User: The target is dual specificity protein phosphatase 23-like isoform X2 from Daphnia carinata.

Target sequence: MCSTTPKNFSWLEDGKIAALAFPDKREDLEFLANHGIRYLVTLTKELKPNTEEVPALIVVNICVDDYCTFTMEQVQQFIGICEKALEENQGVAVHCRAGIGRTGTLLACYLCLLVLTPQPVGTCLNS

Starting minibinder: QNKSKISERDKKKADEFLKEARKVTKDESLVNAIEKIVESAFENGKDERLVRFIEKFIKVLKMIINDDEQPEEYKKYLEKLLEFFEEFLNQ

The predicted pose of the binder on its target:
Amino acid sequence: MCSTTPKNFSWLEDGKIAALAFPDKREDLEFLANHGIRYLVTLTKELKPNTEEVPALIVVNICVDDYCTFTMEQVQQFIGICEKALEENQGVAVHCRAGIGRTGTLLACYLCLLVLTPQPVGTCLNS
Amino acid sequence: QNKSKISERDKKKADEFLKEARKVTKDESLVNAIEKIVESAFENGKDERLVRFIEKFIKVLKMIINDDEQPEEYKKYLEKLLEFFEEFLNQ
Repeated sequence: MCSTTPKNFSWLEDGKIAALAFPDKREDLEFLANHGIRYLVTLTKELKPNTEEVPALIVVNICVDDYCTFTMEQVQQFIGICEKALEENQGVAVHCRAGIGRTGTLLACYLCLLVLTPQPVGTCLNS
Repeated sequence: QNKSKISERDKKKADEFLKEARKVTKDESLVNAIEKIVESAFENGKDERLVRFIEKFIKVLKMIINDDEQPEEYKKYLEKLLEFFEEFLNQ
């Protein structure tokens, strides 16, 4: 019944890509599903959302330690999730503990690759 | 009219902020991403695709600047880079 916005929730691209803090409540997960999010990308090893009661959400783990650099493979994996979501007209949400540091870094890497590849939703860069 | 590029002087300023930010962070991924955006703005100028990208990137920068876990000195350099991008969009 409660439809409160999850902690630190924000859209990078409306209806397509969002960031948030760890969604530890069923209501947080229901909010994501009700706002068109299909894929929930988890960047933490220690904080895993329990989506059994919200089966519309698909959890994908791209786990990274705090303040660590993402590998090219991890960024490529995220791009692939975004491309799949776009084809399905579905959204992606990304979280870590606070939804700021690691989440912001991954989103920055994603955006950087879009600039370097002028095509819609780019493929991974080989550099 | 939408084809302005950042000046060589402005690029040098941004590169100095990036150099200093690298000294105070372990997060090479973000600094590398900002560097690539600055290079693109310098080489390609202001076009629609770059403008939309920078608008989204400003959102990400503001997110990170508000992170209480980041060193204050790092956030100050990110704020200067944020101002750089905001000025670029206003040209």

Reply: All structures and binding effects here are computed, and none has been tested experimentally.

User: Does S29Q make this a better binder?

Reply: No, predicted binding is about the same, so the starting design remains the template. On binder helix 2, glutamine keeps serine's hydrogen bond to the backbone of target F70 and also reaches target C109, without evident benefit.

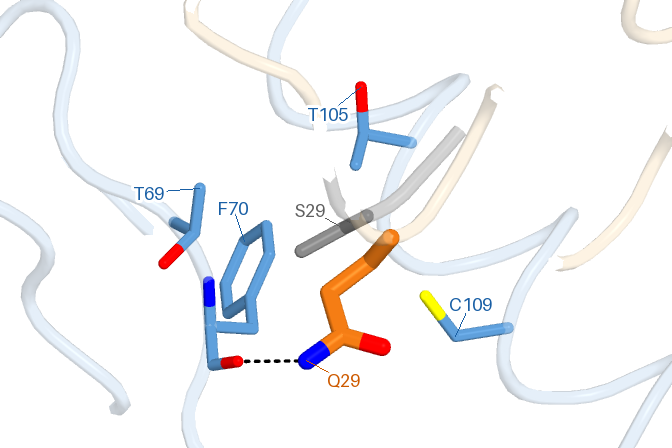
S29Q near target T69, F70, T105 and C109, with the old side chain gray, the new one orange and target residues blue. In every panel, a dashed line is a polar contact in that particular model; the description keeps to bonds found in a majority of the models.

User: After K26Y, how well does it bind?

Reply: Probably about as well as before, so the template stays. The loop lysine only grazes target Y67 and T69, suggesting there is little to lose, though the tyrosine variant cannot be placed reliably.

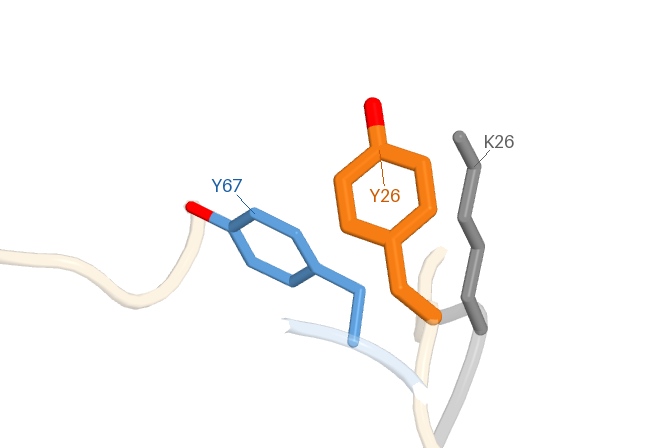
K26Y beside target Y67.

User: Should I expect E35D/E69D to leave binding intact, or change it?

Reply: Expect it intact, with no change of template. Position 35 on helix 2 has no steady target contact either way. Shortening the binder's loop residue E69 removes its salt bridge to target R97, which therefore seems dispensable.

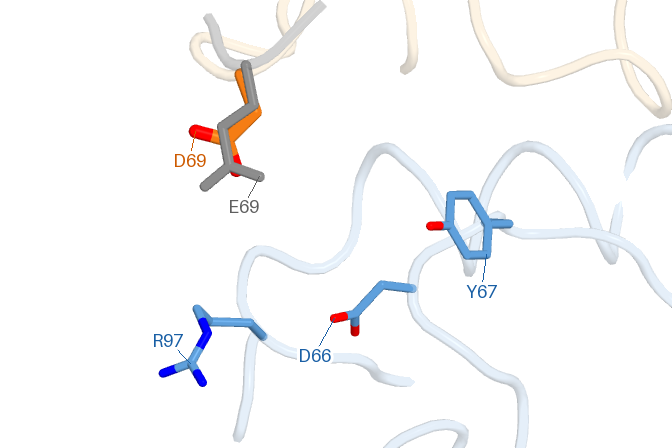
E69D near target D66, Y67 and R97.

User: K56L: keep or toss?

Reply: Keep; predicted binding improves, and this becomes the template. On helix 3, leucine gives up lysine's salt bridge to target E13 but still lies against E13 and L111, and adds target L12. Nonpolar packing appears to be worth more than a charge pair between these leucines.

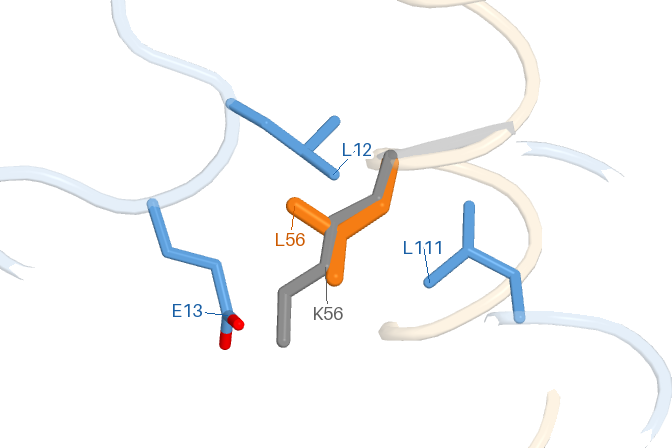
K56L among target L12, E13 and L111.

User: Does K59F improve the binder?

Reply: No, it is predicted to be far worse, and is dropped. This helix 3 lysine touches target L12 and donates a hydrogen bond to its backbone. A phenylalanine side chain cannot make that bond, a plausible cause, although the variant's pose is uncertain.

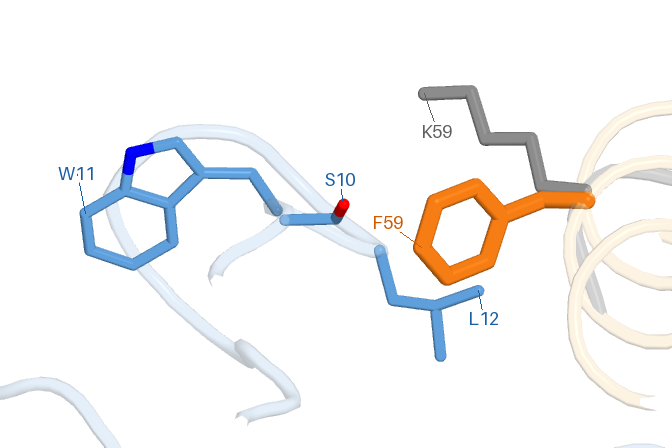
K59F near target S10, W11 and L12.

User: How well does it bind after M63Q?

Reply: Probably far less well, so methionine stays. It rests against target A19 from helix 3. Glutamine yields no dependable pose, but a polar amide may be costly to bury on this nonpolar patch.

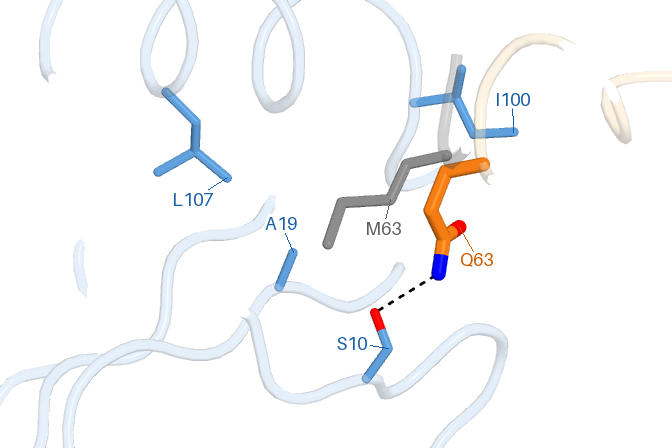
M63Q near target S10, A19, I100 and L107.

User: With K56L in place, should I expect S29Q to change binding?

Reply: Yes, the prediction is much better, and S29Q joins the template. Glutamine preserves serine's contact with target T69 and backbone hydrogen bond to F70, while adding packing against target F70, T105 and C109. Elsewhere, binder M63 gains target S10 and binder E69 gains target G99, whereas binder A33, K36 and V60 lose target C112, L116 and A108, respectively.

The longer side chain may fill this site better. Since it makes no difference in the first round, its benefit seems to depend on K56L, for reasons the contacts leave unclear.

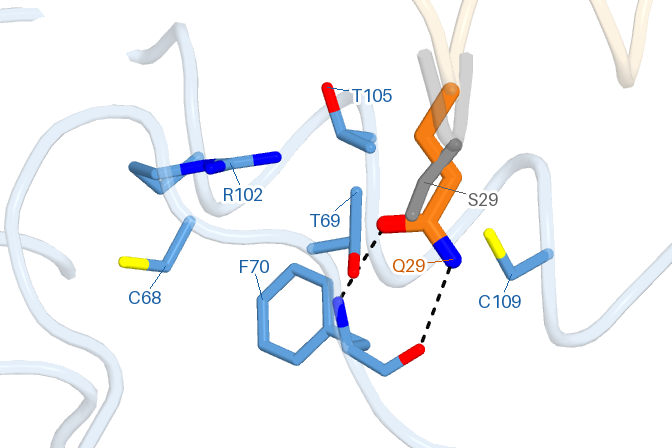
S29Q amid target C68, T69, F70, R102, T105 and C109.

User: Q70L: keep or toss, binding-wise?

Reply: Toss; modelled binding worsens sharply. The binder's loop residue Q70 only brushes target G101, and the leucine variant has no trustworthy placement. The contacts do not explain so large a loss.

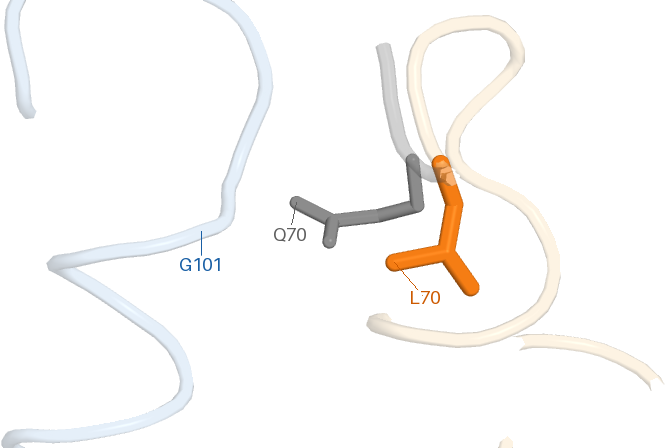
Q70L near target G101, with the variant laid onto the earlier design's pose.

User: Does N44R make it a better binder?

Reply: No, the prediction is much the same, and the template stands. The helix 2 asparagine has no steady target contact, and arginine merely skims target V115.

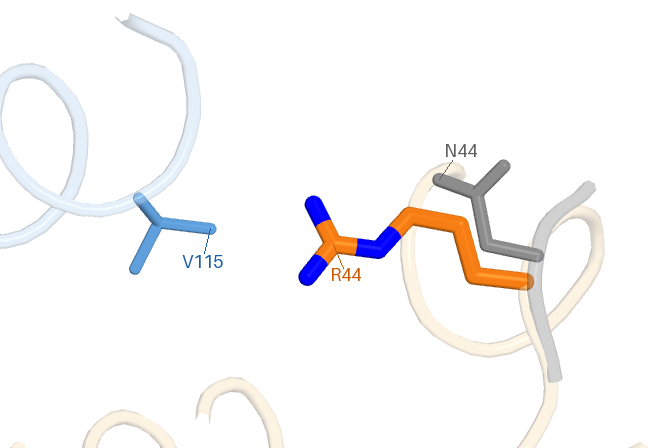
N44R beside target V115.

User: After M63I, how well does it bind?

Reply: Probably less well, so M63 is retained. Methionine touches target S10, L12 and A19. Isoleucine keeps only A19 of these and picks up target I100, while binder D67 gains a hydrogen bond to the backbone of target G101. Taken with M63Q, this suggests that the site prefers a side chain that is long and flexible as well as nonpolar.

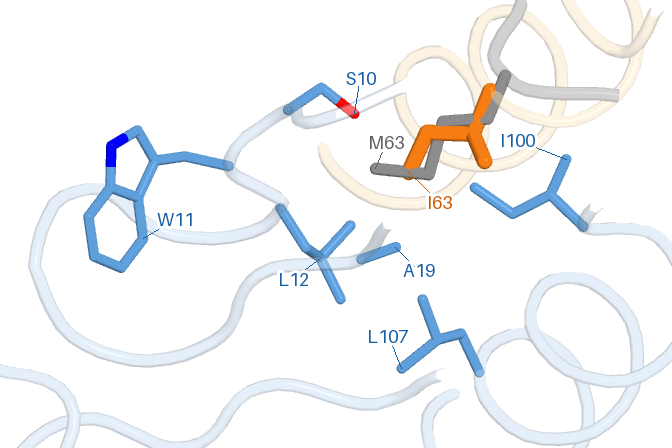
M63I among target S10, W11, L12, A19, I100 and L107.

User: Should I expect D27N/I64F to preserve binding, or change it?

Reply: Expect a change for the better; both mutations enter the template. In the binder loop, N27 keeps aspartate's hydrogen bond to target T105 but loses the packing there. On helix 3, isoleucine meets only target G104, whereas phenylalanine covers I100, G101 and G104. Binder K36 regains target L116, and binder M63 loses target S10, L12 and A19.

Glycines leave backbone exposed for a flat ring to lie against, which could explain the gain, but neither mutation is tested alone.

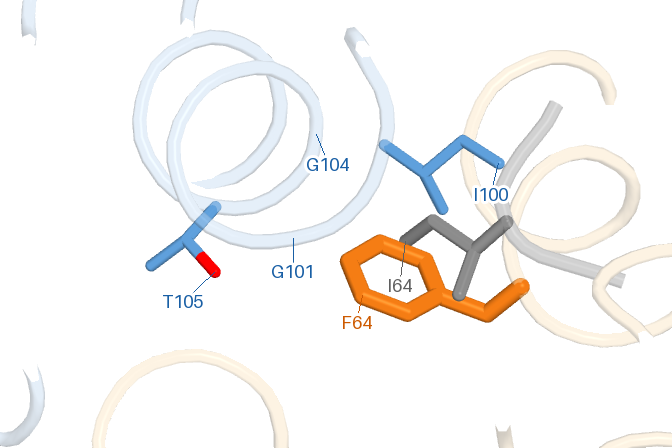
I64F near target I100, G101, G104 and T105.

User: A33N/K36T: keep or toss?

Reply: Either, as predicted binding hardly moves; the template is left alone. On helix 2, N33 keeps alanine's contacts with target A108 and C112 and adds C109, while T36 touches target C112 and L116 as lysine does. Binder F53 loses target L125. This stretch seems to tolerate small, neutral polar side chains.

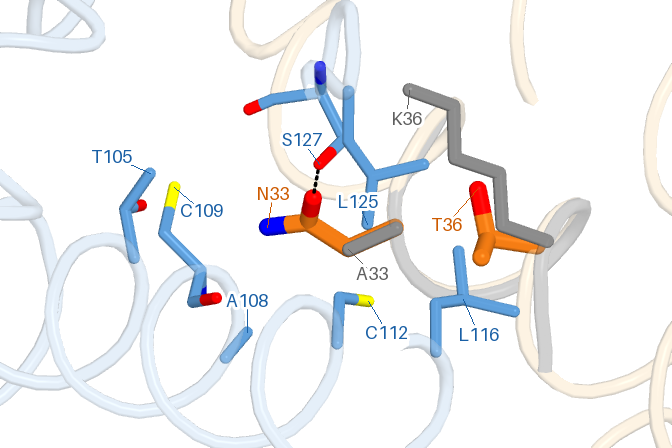
A33N/K36T near target T105, A108, C109, C112, L116, L125 and S127.

User: Does K36D/K59V give a better binder?

Reply: No, a far worse one by prediction, so both are discarded. D36 holds on to target L116 but loses C112. V59 still touches target L12 but lacks lysine's hydrogen bond to its backbone, and the binder's pose shifts. The missing bond would fit the K59F result, though either mutation could be responsible.

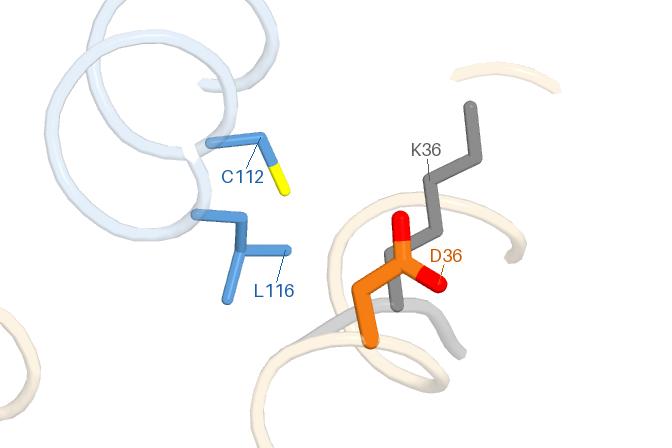
K36D beside target C112 and L116.

User: How does binding fare after L56V?

Reply: It is expected to weaken, so leucine stays. Both side chains contact target L12 and L111, but binder I37 loses target V115. The shorter valine may fill the space less snugly and disturb packing elsewhere.

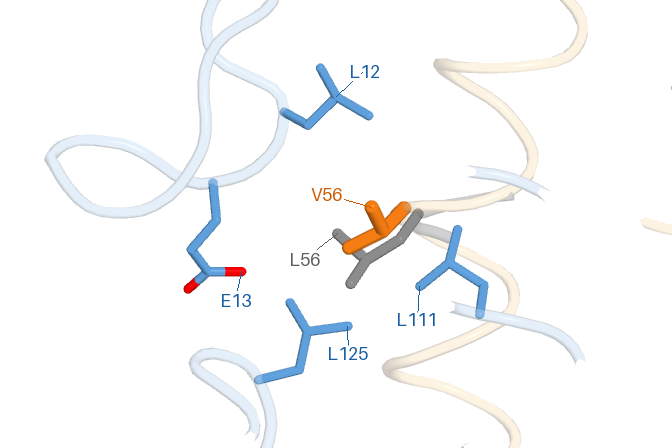
L56V near target L12, E13, L111 and L125.

User: Should D10N leave binding intact, or change it?

Reply: It is predicted to leave it intact, and is not adopted. Neither side chain at this helix 1 position steadily contacts the target. Binder I37 loses target V115 here too, so that loss alone is unlikely to explain the previous round.

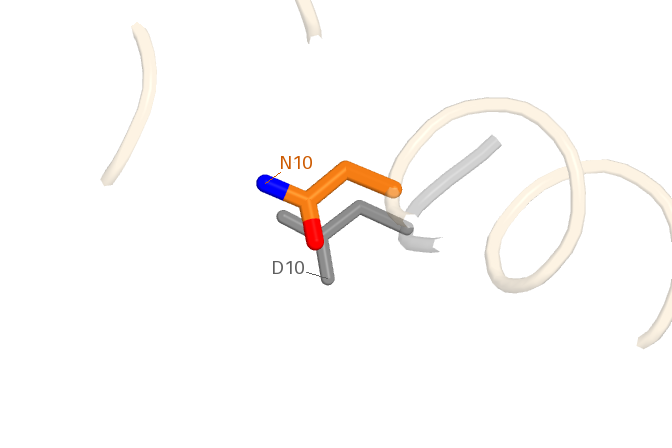
D10N, with no target residue close enough to draw.

User: Keep or toss F53K?

Reply: Either; computed binding is about equal, and the template keeps F53. From helix 3, lysine retains the ring's contacts with target L114 and V115, perhaps through its hydrocarbon stem, but misses L125. Binder I37 also loses target V115, and binder R52 loses its salt bridge to target E13.

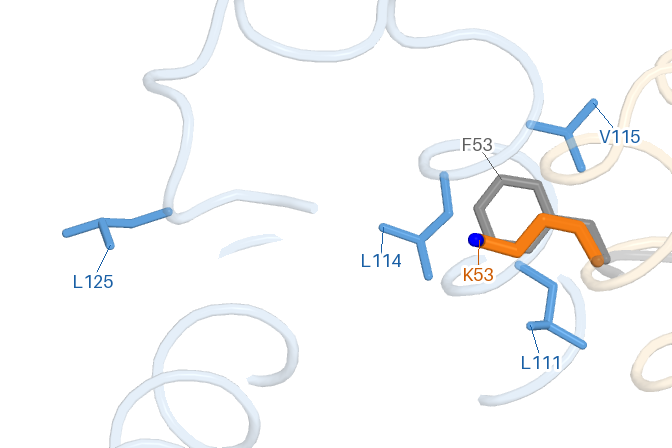
F53K among target L111, L114, V115 and L125.

User: Does Q29Y/K59E make this binder better?

Reply: No, it is predicted to be much worse, and neither is kept. The pose is unreliable, so explanations are tentative. Tyrosine may crowd glutamine's site among target T69, F70, T105 and C109, and glutamate cannot donate lysine's hydrogen bond to target L12. The two effects cannot be separated.

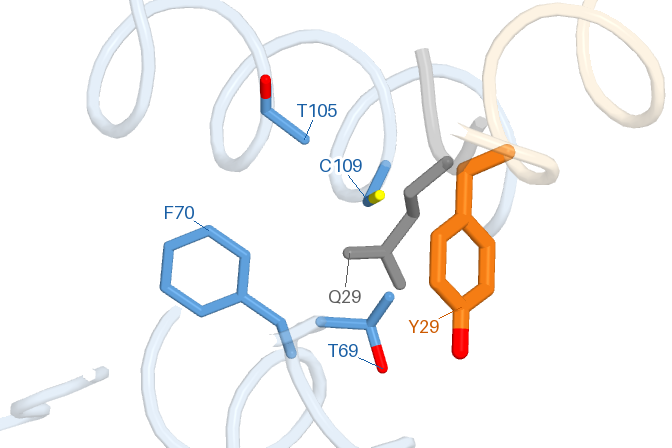
Q29Y near target T69, F70, T105 and C109, with the variant laid onto the earlier design's pose.

User: After N44R on the current template, how well does it bind?

Reply: Probably about as well as before, so it is again left out. Where asparagine has no steady contact, arginine now hydrogen-bonds to the backbone of target V115, while binder F53 loses target L125. An added hydrogen bond need not bring a net gain.

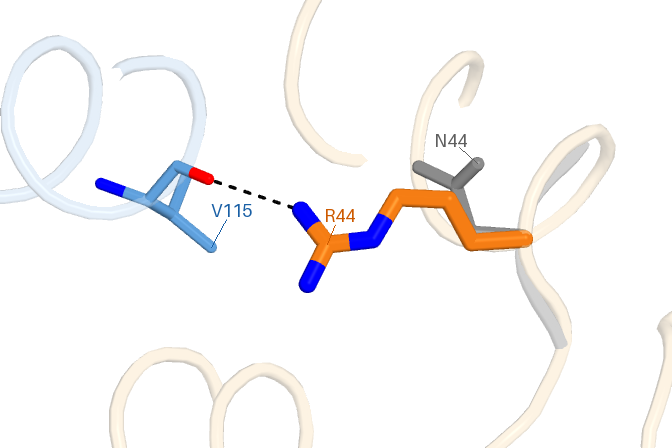
N44R next to target V115.

User: Which design is best overall, and what does this target want?

Reply: The best carries D27N/S29Q/K56L/I64F. It is predicted to bind far better than the start, with a confidently modelled interface.

Final sequence: QNKSKISERDKKKADEFLKEARKVTKNEQLVNAIEKIVESAFENGKDERLVRFIELFIKVLKMFINDDEQPEEYKKYLEKLLEFFEEFLNQ

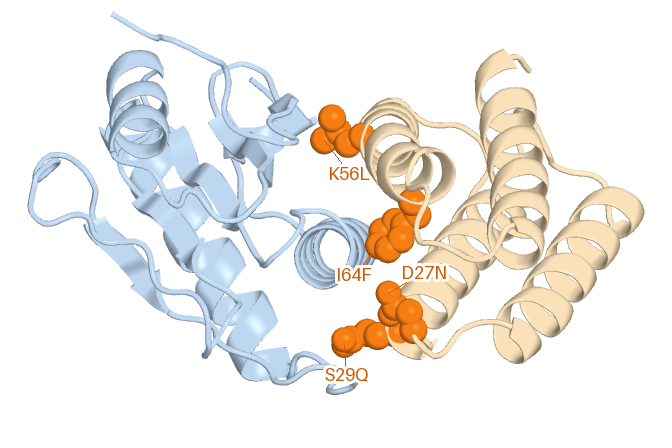
The final complex, with the target pale blue, the binder pale orange and side chains that differ from the start as orange spheres.

The predictions favor nonpolar packing along binder helix 3: leucine at 56 against target L12 and L111, and flexible methionine at 63, which ends up against target I100. They also favor phenylalanine at 64 over target I100, G101 and G104, at least together with binder N27 bonding to target T105. Hydrogen bonds to the target backbone appear to anchor this packing, from binder K59 to L12 and from binder Q29 to F70, with glutamine's advantage appearing only once L56 is present.

Binder positions 33, 36 and 53 contact the target's helical surface but tolerate some substitutions, and the salt bridges to target E13 and R97 look expendable. The predictions argue against replacing binder K59, shortening L56 to valine, putting glutamine or isoleucine at 63, or putting leucine at 70. K36D and Q29Y are also suspect, though each is tried only alongside the loss of K59.